# Antibody recognition of a helical surface on an AsnC family protein

A tryptophan, lying beside a row of glutamates on a helical surface, marked the site where an antibody Fv met its target, an AsnC family protein. All structures and binding outcomes described here were predicted by computation, and none was measured.

Target sequence: MSRSSPQGWKAEVATTLRAIQEVRQTCDNTELATVKHARKAGLSWAEIATALGVSRQAVWERWHEIDETLPKNDQWGPSALNDTASAGSAATDSSSA

Starting Fv: VH: QVQLVQSGAEVKKPGASVKVSCKASGYTFTNHGIHWVRQAPGQGLEWMGYINRISGYTKYAQNFQDRVTMTRDTSISTAYMELSRLRSDDTAVYYCARALLYSPNGGMGYWGQGTTVTVSS VL: DIVMSQSPSSLSASVGDRVTITCKSSQSLYESLISNYLLAWYQQKPGKSPKLLIYWADKLQSGVPDRFSGSGSGTDFTLTISSLQPEDFATYYCQQLYSGSTFGQGTKLEIK

Computed backbone of the complex, before any changes:
């Protein structure tokens, strides 16, 4: 396409916007797969959040349903769900949090 | 703008099945799960179940476990709820509702218009 | 299933009144990863779909007037309307989202 024509500029903008959306979808798919692997390997939500540069609340809110897809009685990797056990601590329910 | 448009009213006989559709628009369909809620005439809201955004995993209220099936078709951004072995006390308005957040735990931010299902002999 | 007990079943109030509706769950709704409770409040007007007011116990949904607020902890939750307006005539429902979901039975608010 011509870079200097009005029709060429419209086509270039549209192509770039489609490419941006494809990159976003690829990142989302890779994030899902990687977070699932991290949970299987026993990484906490805090560790995943640090790696992604977002809050623990944000990563949990987005991805915690992944844990429902993991083996619950997997004798090979029982630590994969460790953050769900810590969620029940009554001490963190105080106003000091 | 987020919109959920449900299929039209249905009249059914006891023992039949009904399948209600919920067409979503205005957002990326796979970013949010879909809840189903019903309301019998003059009664409160009753949660029926949920289909999750990640894999289409379902969770049903105990009262409906044996009779409800929730599905989706991500290619047309549409969720479905099918209720079988209908009885007269299944007469209600049936709603689909989109989770507010990625997680289903943040409540139902957007609701369909409701589908009236009448079960009578 | 978690039982949600809502009170009162109905009430009448005047424009400008402060109104409080309470909801009690049969177990804690706390989620430590969000440091909050998995409870929502809805408004429903006759013939209309419900409208979300409050999520995670105390978070105001976008577009909801700030006269609405939520509070509570453990098993006891409150929806407050600080200055009742004529358009607030409706039925109000609480909802737990901790384990599946359960609604309270509703509170009908009638404005005198």
């Amino acid at each position: 396409m011509s870079r200097s024509s009005p029709q060429g500029w419209k086509a270039e903008v549209a192509t770039t916007l489609r490419a941006i959306q494809e990159v976003r979808q690829t990142c989302d798919n890779t994030e899902l797969a990687t977070v699932k692997h991290a949970r299987k390997a026993g990484l906490s939500w805090a560790e995943i959040a640090t790696a992604l540069g977002v809050s623990r609340q944000a990563v949990w809110e987005r991805w915690h349903e992944i844990d429902e897809t993991l083996p619950k009685n997997d004798q090979w990797g029982p630590s994969a769900l460790n953050d769900t056990a810590s969620a029940g601590s009554a001490a963190t329910d105080s106003s000091s949090a | 703008q987020v919109q959920l448009v449900q299929s039209g009213a249905e009249v059914k006989k006891p023992g039949a099945s009904v399948k209600v559709s919920c067409k979503a628009s205005g957002y990326t369909f796979t970013n949010h799960g879909i809840h189903w809620v019903r309301q019998a005439p003059g009664q409160g809201l009753e949660w029926m179940g949920y289909i999750n955004r990640i894999s289409g995993y379902t969770k049903y209220a105990q009262n409906f476990q044996d009779r409800v099936t929730m599905t989706r078709d991500t290619s047309i951004s549409t969720a479905y709820m099918e209720l079988s072995r209908l009885r007269s006390d299944d007469t209600a308005v049936y709603y689909c509702a989109r989770a507010l957040l990625y997680s289903p735990n943040g409540g139902m931010g957007y609701w369909g218009q409701g589908t009236t299902v009448t079960v009578s002999s | 299933d978690i039982v949600m007990s809502q009170s009162p079943s109905s009430l009448s109030a005047s424009v400008g009144d402060r109104v409080t509706i309470t909801c009690k769950s049969s177990q804690s709704l706390y989620e430590s990863l969000i440091s909050n409770y998995l409870l929502a409040w809805y408004q429903q007007k006759p013939g209309k779909s419900p409208k979300l007011l409050i999520y995670w116990a105390d978070k105001l949904q976008s577009g909801v007037p700030d006269r609405f607020s939520g509070s509570g902890s453990g098993t006891d939750f409150t929806l407050t309307i600080s200055s009742l307006q004529p358009e607030d005539f409706a039925t109000y429902y609480c909802q737990q989202l901790y384990s599946g979901s359960t609604f309270g039975q509703g509170t009908k608010l009638e404005i005198k």

The light chain gathered around that tryptophan, target Trp60, while heavy-chain loops CDR-H2 and CDR-H3 faced target Glu61 and Glu65. Numbering is sequential along each chain, and residues without a heavy-chain or light-chain label belong to the target. Each step was compared with the baseline, the best design up to that point.

## Step 1. Heavy-chain 50 and light-chain 33

Heavy-chain Tyr50 to Leu replaced a hydrogen-bond partner of Glu65, and light-chain Leu33 to Glu altered a residue resting against Trp45 and Trp60. Computed binding went up, and the variant became the baseline.

In a shifted pose, the new glutamate kept both tryptophan contacts and formed a salt bridge with Arg56, while the new leucine only grazed Glu65. Heavy-chain Lys59 also paired with Glu68, and light-chain Leu38 reached Trp60. The added charge pairs probably outweighed the lost hydrogen bond.

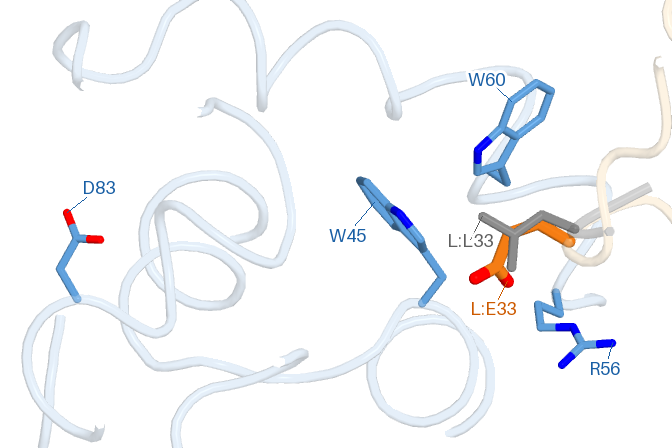
Light-chain Leu33 to Glu, with the old side chain gray, the new one orange, and target Trp45, Arg56 and Trp60 blue. Each close-up shows one of several predicted models, with close polar atoms joined by dashes; a bond that most other predictions lack is treated as absent in the text.

## Step 2. Heavy-chain 50 and 55

Heavy-chain Leu50 to Tyr and Ser55 to Gly changed residues that brushed Glu65 and Thr69, respectively. The pair was predicted to be tolerated, without advantage, so the baseline stood.

The restored tyrosine scarcely met Glu65, and the glycine made no lasting contact. Heavy-chain Asn105 settled against Trp60 while heavy-chain Lys59 lost its salt bridge, changes that may have cancelled out.

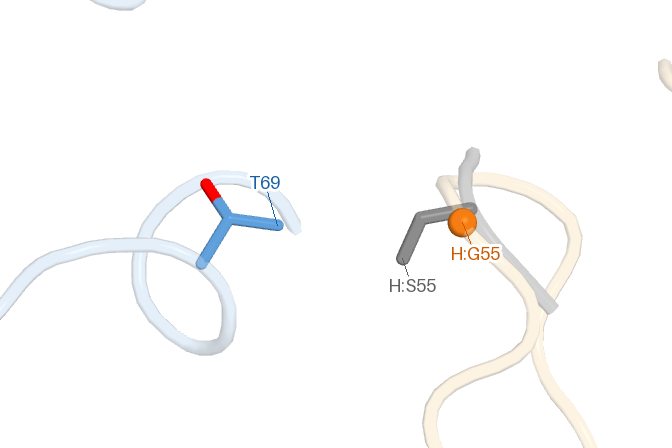
Heavy-chain Ser55 to Gly beside target Thr69.

## Step 3. Heavy-chain 105 and light-chain 56

Heavy-chain Asn105 to His enlarged a residue skimming Trp60 and His64, and light-chain Trp56 to Asn removed a ring lying against Gln57 and Glu61. The predicted loss was large, and neither was kept.

No reliable pose emerged, so contacts could not explain the result. Loss of the broad aromatic surface and crowding by histidine were both plausible causes.

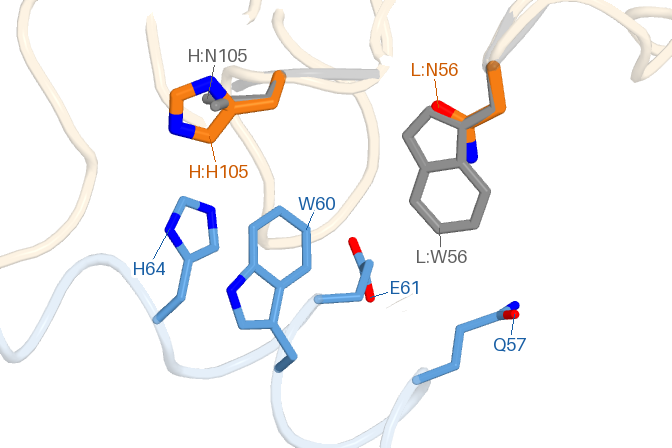
Heavy-chain Asn105 to His and light-chain Trp56 to Asn, overlaid on the earlier pose with target Gln57, Trp60, Glu61 and His64.

## Step 4. Heavy-chain 104 and 105

Heavy-chain Pro104 to Ser and Asn105 to Ser replaced a proline leaning on Glu65 and the asparagine near Trp60 and His64. Together they were predicted to strengthen binding, and both entered the baseline.

Heavy-chain Ser104 hydrogen-bonded to Glu65, whereas its neighbour remained in marginal contact. Offering the carboxylate a donor, which proline lacks, was the likely benefit, although neither substitution was tested alone.

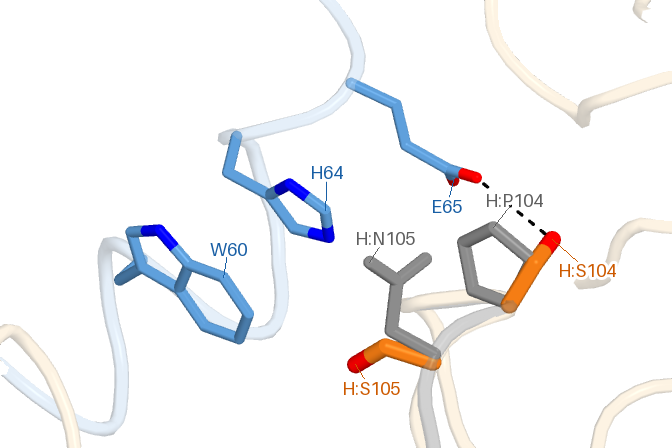
Heavy-chain Pro104 to Ser and Asn105 to Ser near target Trp60, His64 and Glu65, with the old binder overlaid on the new pose.

## Step 5. Heavy-chain 59 and 105

Heavy-chain Lys59 to Asn changed the salt-bridge partner of Glu68, and heavy-chain Ser105 to Asp changed a residue at the edge of Trp60 and His64. Computed binding went down sharply, and the variant was dropped.

The asparagine found no stable partner. The aspartate hydrogen-bonded to His64, but removing a positive charge and adding a negative one probably suited this acidic helix poorly.

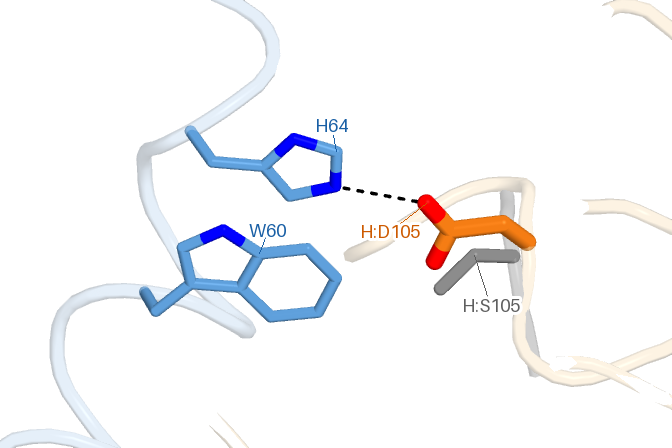
Heavy-chain Ser105 to Asp beside target Trp60 and His64.

## Step 6. Heavy-chain 54 and 55

Heavy-chain Ile54 to Asn replaced a side chain nestled among Leu32, Trp63, Glu65, Ile66 and Thr69. It came with heavy-chain Ser55 to Arg, at a position without steady contact. The predicted effect was negative, leaving the baseline unchanged.

The asparagine retained only Ile66, and the arginine lay close to Lys36. Poorer hydrophobic packing and repulsion between positive charges could each have contributed.

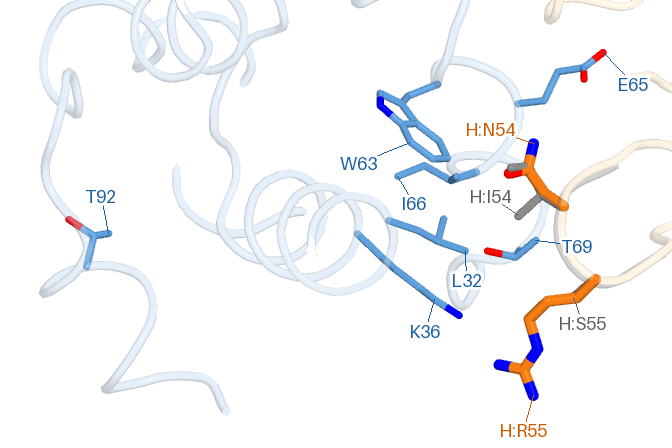
Heavy-chain Ile54 to Asn and Ser55 to Arg among target Leu32, Lys36, Trp63 and Ile66.

## Step 7. Heavy-chain 56 and 57

Heavy-chain Gly56 to Glu added a side chain at an unengaged position, and heavy-chain Tyr57 to Leu replaced a ring lying across Glu68 and Thr69. Computed binding stayed about level, and the baseline was retained.

The glutamate remained unpaired and the leucine preserved both contacts, suggesting that an aromatic ring was dispensable here. The pose shifted, taking heavy-chain Arg53 and Ile54 off target Trp63.

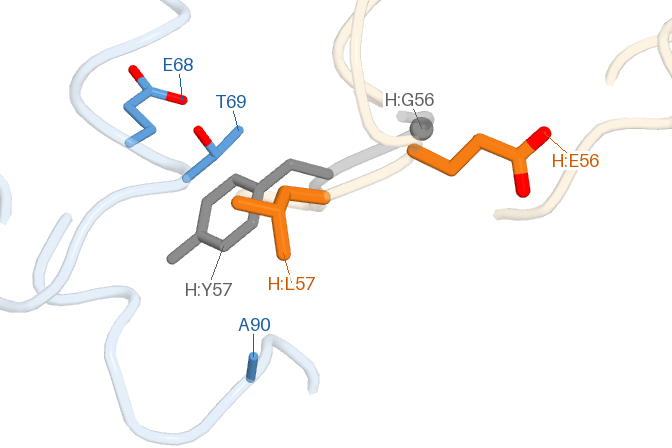
Heavy-chain Gly56 to Glu and Tyr57 to Leu near target Glu68, Thr69 and Ala90, with the old binder overlaid on the new pose.

## Step 8. Heavy-chain 102 and 104

Heavy-chain Tyr102 to Leu altered a residue that covered Glu61 and Arg62 and bonded to Glu61 through its backbone. Heavy-chain Ser104 to Asp replaced the hydroxyl bonded to Glu65. The combination was predicted to be severely damaging and was set aside.

The complex could not be modelled with confidence. An aspartate facing Glu65 may have been repelled, and leucine may have been a poor substitute for the flat ring.

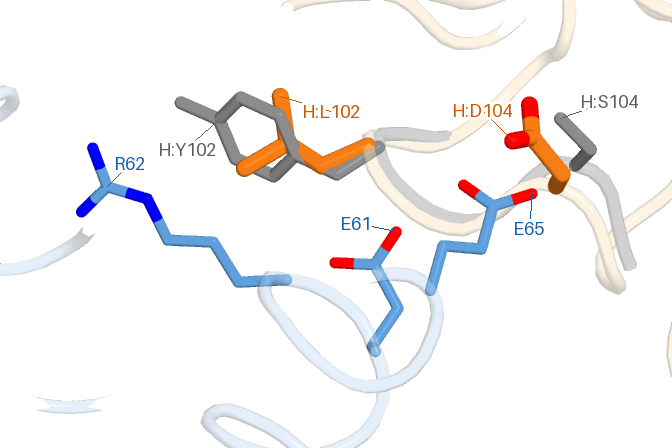
Heavy-chain Tyr102 to Leu and Ser104 to Asp, overlaid on the earlier pose with target Glu61, Arg62 and Glu65.

## Step 9. Heavy-chain 52 and 57

Heavy-chain Asn52 to Lys changed a residue grazing Glu65 and Glu68, while heavy-chain Tyr57 to Lys removed the ring over Glu68 and Thr69. The predicted effect was neutral, and neither was adopted.

Heavy-chain Lys52 formed a salt bridge with Glu68, and heavy-chain Lys57 hydrogen-bonded to that glutamate's backbone. Heavy-chain Lys59 lost its own bridge, however, so one charge pair seemingly just replaced another.

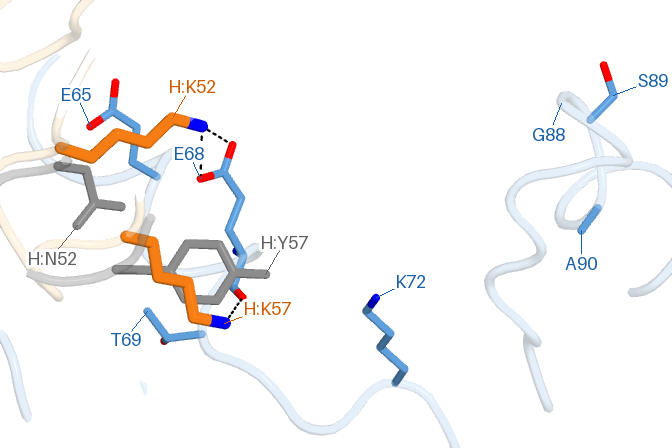
Heavy-chain Asn52 to Lys and Tyr57 to Lys around target Glu65, Glu68 and Thr69.

## Step 10. Heavy-chain 103 and light-chain 31

Heavy-chain Ser103 to Lys lengthened a residue hydrogen-bonded to His64 and, through its backbone, to Glu61. Light-chain Glu31 to Ile changed a neighbour of Trp60. A large predicted loss followed, and the baseline held.

The isoleucine still met Trp60, but the lysine lay against Arg62 in a shifted pose, with the serine's bonds gone. Heavy-chain Tyr102 lost its backbone bond to Glu61, and heavy-chain Lys59 its salt bridge. The long side chain probably unseated CDR-H3.

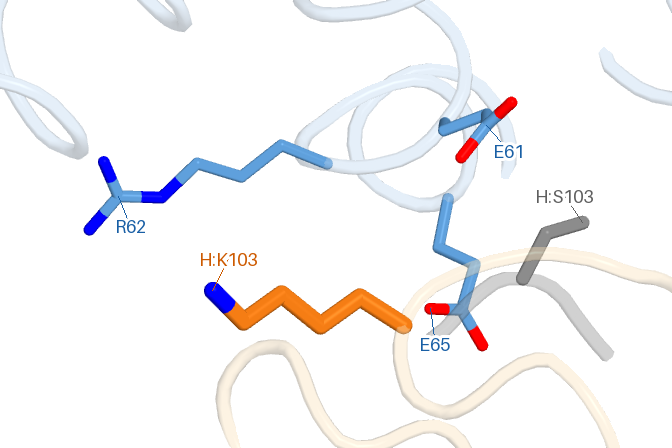
Heavy-chain Ser103 to Lys near target Glu61, Arg62 and Glu65, with the old binder overlaid on the new pose.

## Step 11. Heavy-chain 50 and 55

Heavy-chain Leu50 to Tyr and Ser55 to Gly were tried again, now replacing residues with no persistent target contact. They were predicted to be advantageous and were carried forward.

The tyrosine pressed against Glu65 and hydrogen-bonded to it, while the glycine just reached Asp93. Heavy-chain Ser104 added a backbone bond to Glu65, and heavy-chain Ser103 traded its bond to the Glu61 backbone for one between side chains. The contrast with step 2 suggested that the benefit depended on the CDR-H3 serines acquired in between.

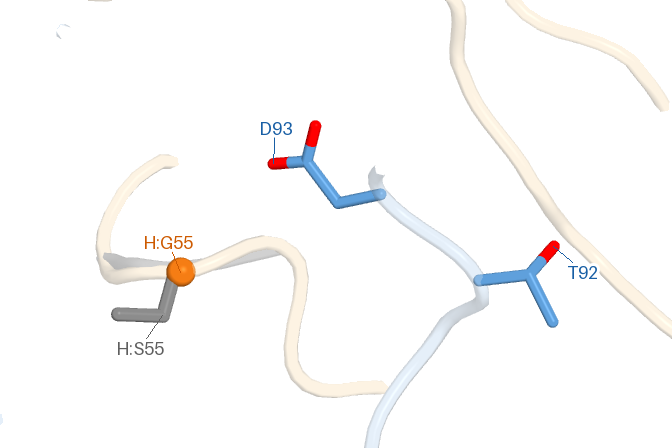
Heavy-chain Ser55 to Gly beside target Thr92 and Asp93.

## Step 12. Heavy-chain 57 and light-chain 99

Heavy-chain Tyr57 to Lys replaced a ring now resting on Thr69, Ser89 and Ala90, and light-chain Ser99 to Lys changed an unengaged residue. Computed binding hardly moved, and the baseline remained.

The heavy-chain lysine lay along Glu68, while the light-chain lysine found no partner. As the pose shifted, heavy-chain Arg72 lost a salt bridge with Asp93 and heavy-chain Thr74 left Ser95, hinting that these framework contacts contributed little.

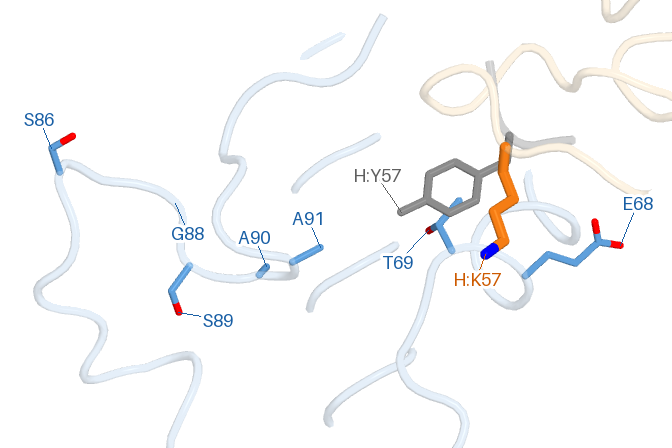
Heavy-chain Tyr57 to Lys with target Glu68, Thr69, Ser89 and Ala90.

## Step 13. Heavy-chain 57 and light-chain 59

Heavy-chain Tyr57 to Lys, removing the same ring, was next paired with light-chain Lys59 to Asn, at a position without regular contact. This pair was predicted to be tolerated but did not displace the baseline.

The asparagine stayed unengaged, the lysine again met Glu68, and the same framework contacts disappeared, reinforcing the inference from step 12.

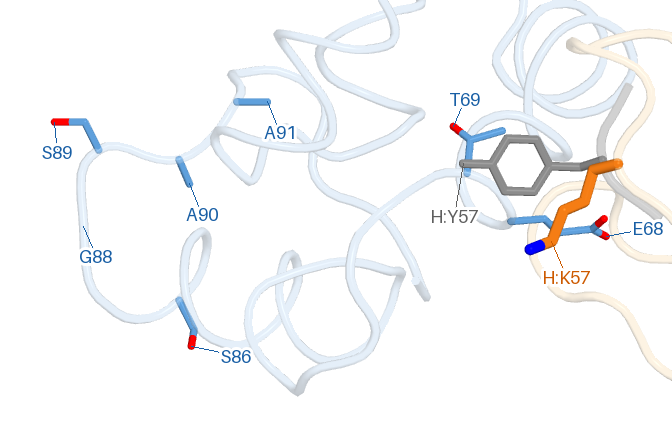
Heavy-chain Tyr57 to Lys near target Glu68, Thr69 and the loop around Ser89.

## Step 14. Heavy-chain 101 and 103

Heavy-chain Leu101 to Arg changed a residue lying against Glu61. Heavy-chain Ser103 to Gly removed a side chain that hydrogen-bonded to Glu61 and touched His64 and Glu65. The substitutions were predicted to weaken binding greatly and were discarded.

The arginine did form a salt bridge with Glu61, and the glycine bonded to the Glu61 backbone. Yet heavy-chain Tyr50 moved from Glu65 to Glu68, which lost its bridge to heavy-chain Lys59. The new charge pair apparently could not repay the disturbed network.

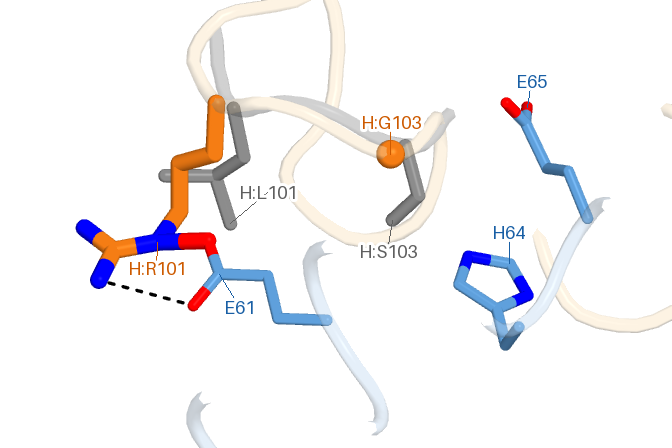
Heavy-chain Leu101 to Arg and Ser103 to Gly facing target Glu61, His64 and Glu65.

## Step 15. Heavy-chain 57 and light-chain 31

Heavy-chain Tyr57 to Lys, at the contact with Thr69, Ser89 and Ala90, was combined with light-chain Glu31 to Phe, against Trp60. Computed binding went down, and neither was kept.

In a shifted pose, the phenylalanine touched Trp60 and Pro78, and the lysine bonded to the Glu68 backbone and paired with Asp74. Heavy-chain Lys59 and Arg72 both lost their salt bridges. Because the lysine substitution had been tolerated in other pairings, the phenylalanine was the likelier cause.

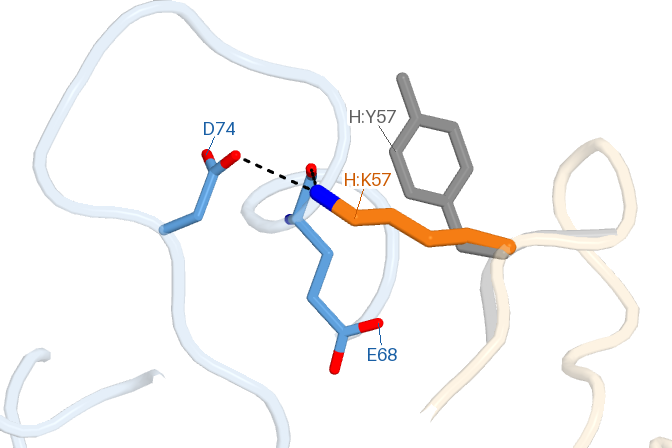
Heavy-chain Tyr57 to Lys near target Glu68 and Asp74, with the old binder overlaid on the new pose.

## What the predictions favored

The best design overall came from step 11: VH: QVQLVQSGAEVKKPGASVKVSCKASGYTFTNHGIHWVRQAPGQGLEWMGYINRIGGYTKYAQNFQDRVTMTRDTSISTAYMELSRLRSDDTAVYYCARALLYSSSGGMGYWGQGTTVTVSS VL: DIVMSQSPSSLSASVGDRVTITCKSSQSLYESEISNYLLAWYQQKPGKSPKLLIYWADKLQSGVPDRFSGSGSGTDFTLTISSLQPEDFATYYCQQLYSGSTFGQGTKLEIK

It differed from the start by heavy-chain Ser55 to Gly, Pro104 to Ser and Asn105 to Ser, and by light-chain Leu33 to Glu. Its predicted gain over the start was large, and its interface was modelled with moderate confidence.

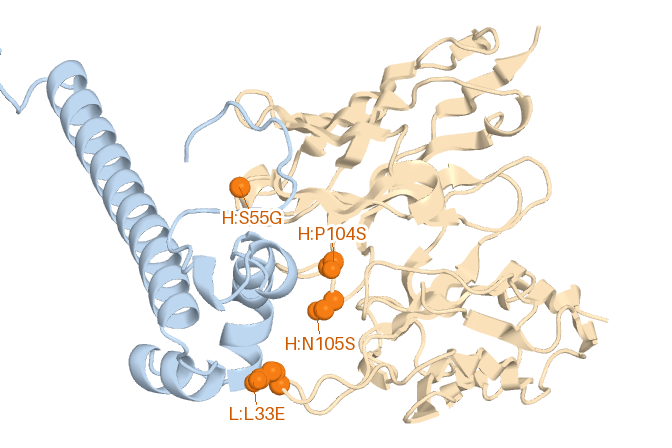
The whole final complex, with the target pale blue, the binder pale orange and side chains that differ from the start as orange spheres.

Along the acidic helix, the predictions favored well-placed hydrogen-bond donors: small serines at heavy-chain 103 and 104 for Glu61 and Glu65, supported by heavy-chain Tyr50. They also favored a lysine at heavy-chain 59 for Glu68 and a hydrophobic side chain at heavy-chain 54 for Leu32, Trp63 and Ile66. Heavy-chain Leu101, heavy-chain Tyr102 and light-chain Trp56 enclosed Glu61, while light-chain Glu33 combined packing against Trp60 with a salt bridge to Arg56. Heavy-chain 57 was comparatively permissive.

Since substitutions came in pairs, the liabilities were inferred. The predictions argued against acidic residues at heavy-chain 104 and 105, hydrophobic replacements for light-chain Glu31, and removal of the aromatic rings around Glu61. Even on this acidic surface, added positive charge brought no predicted gain when it displaced existing bonds.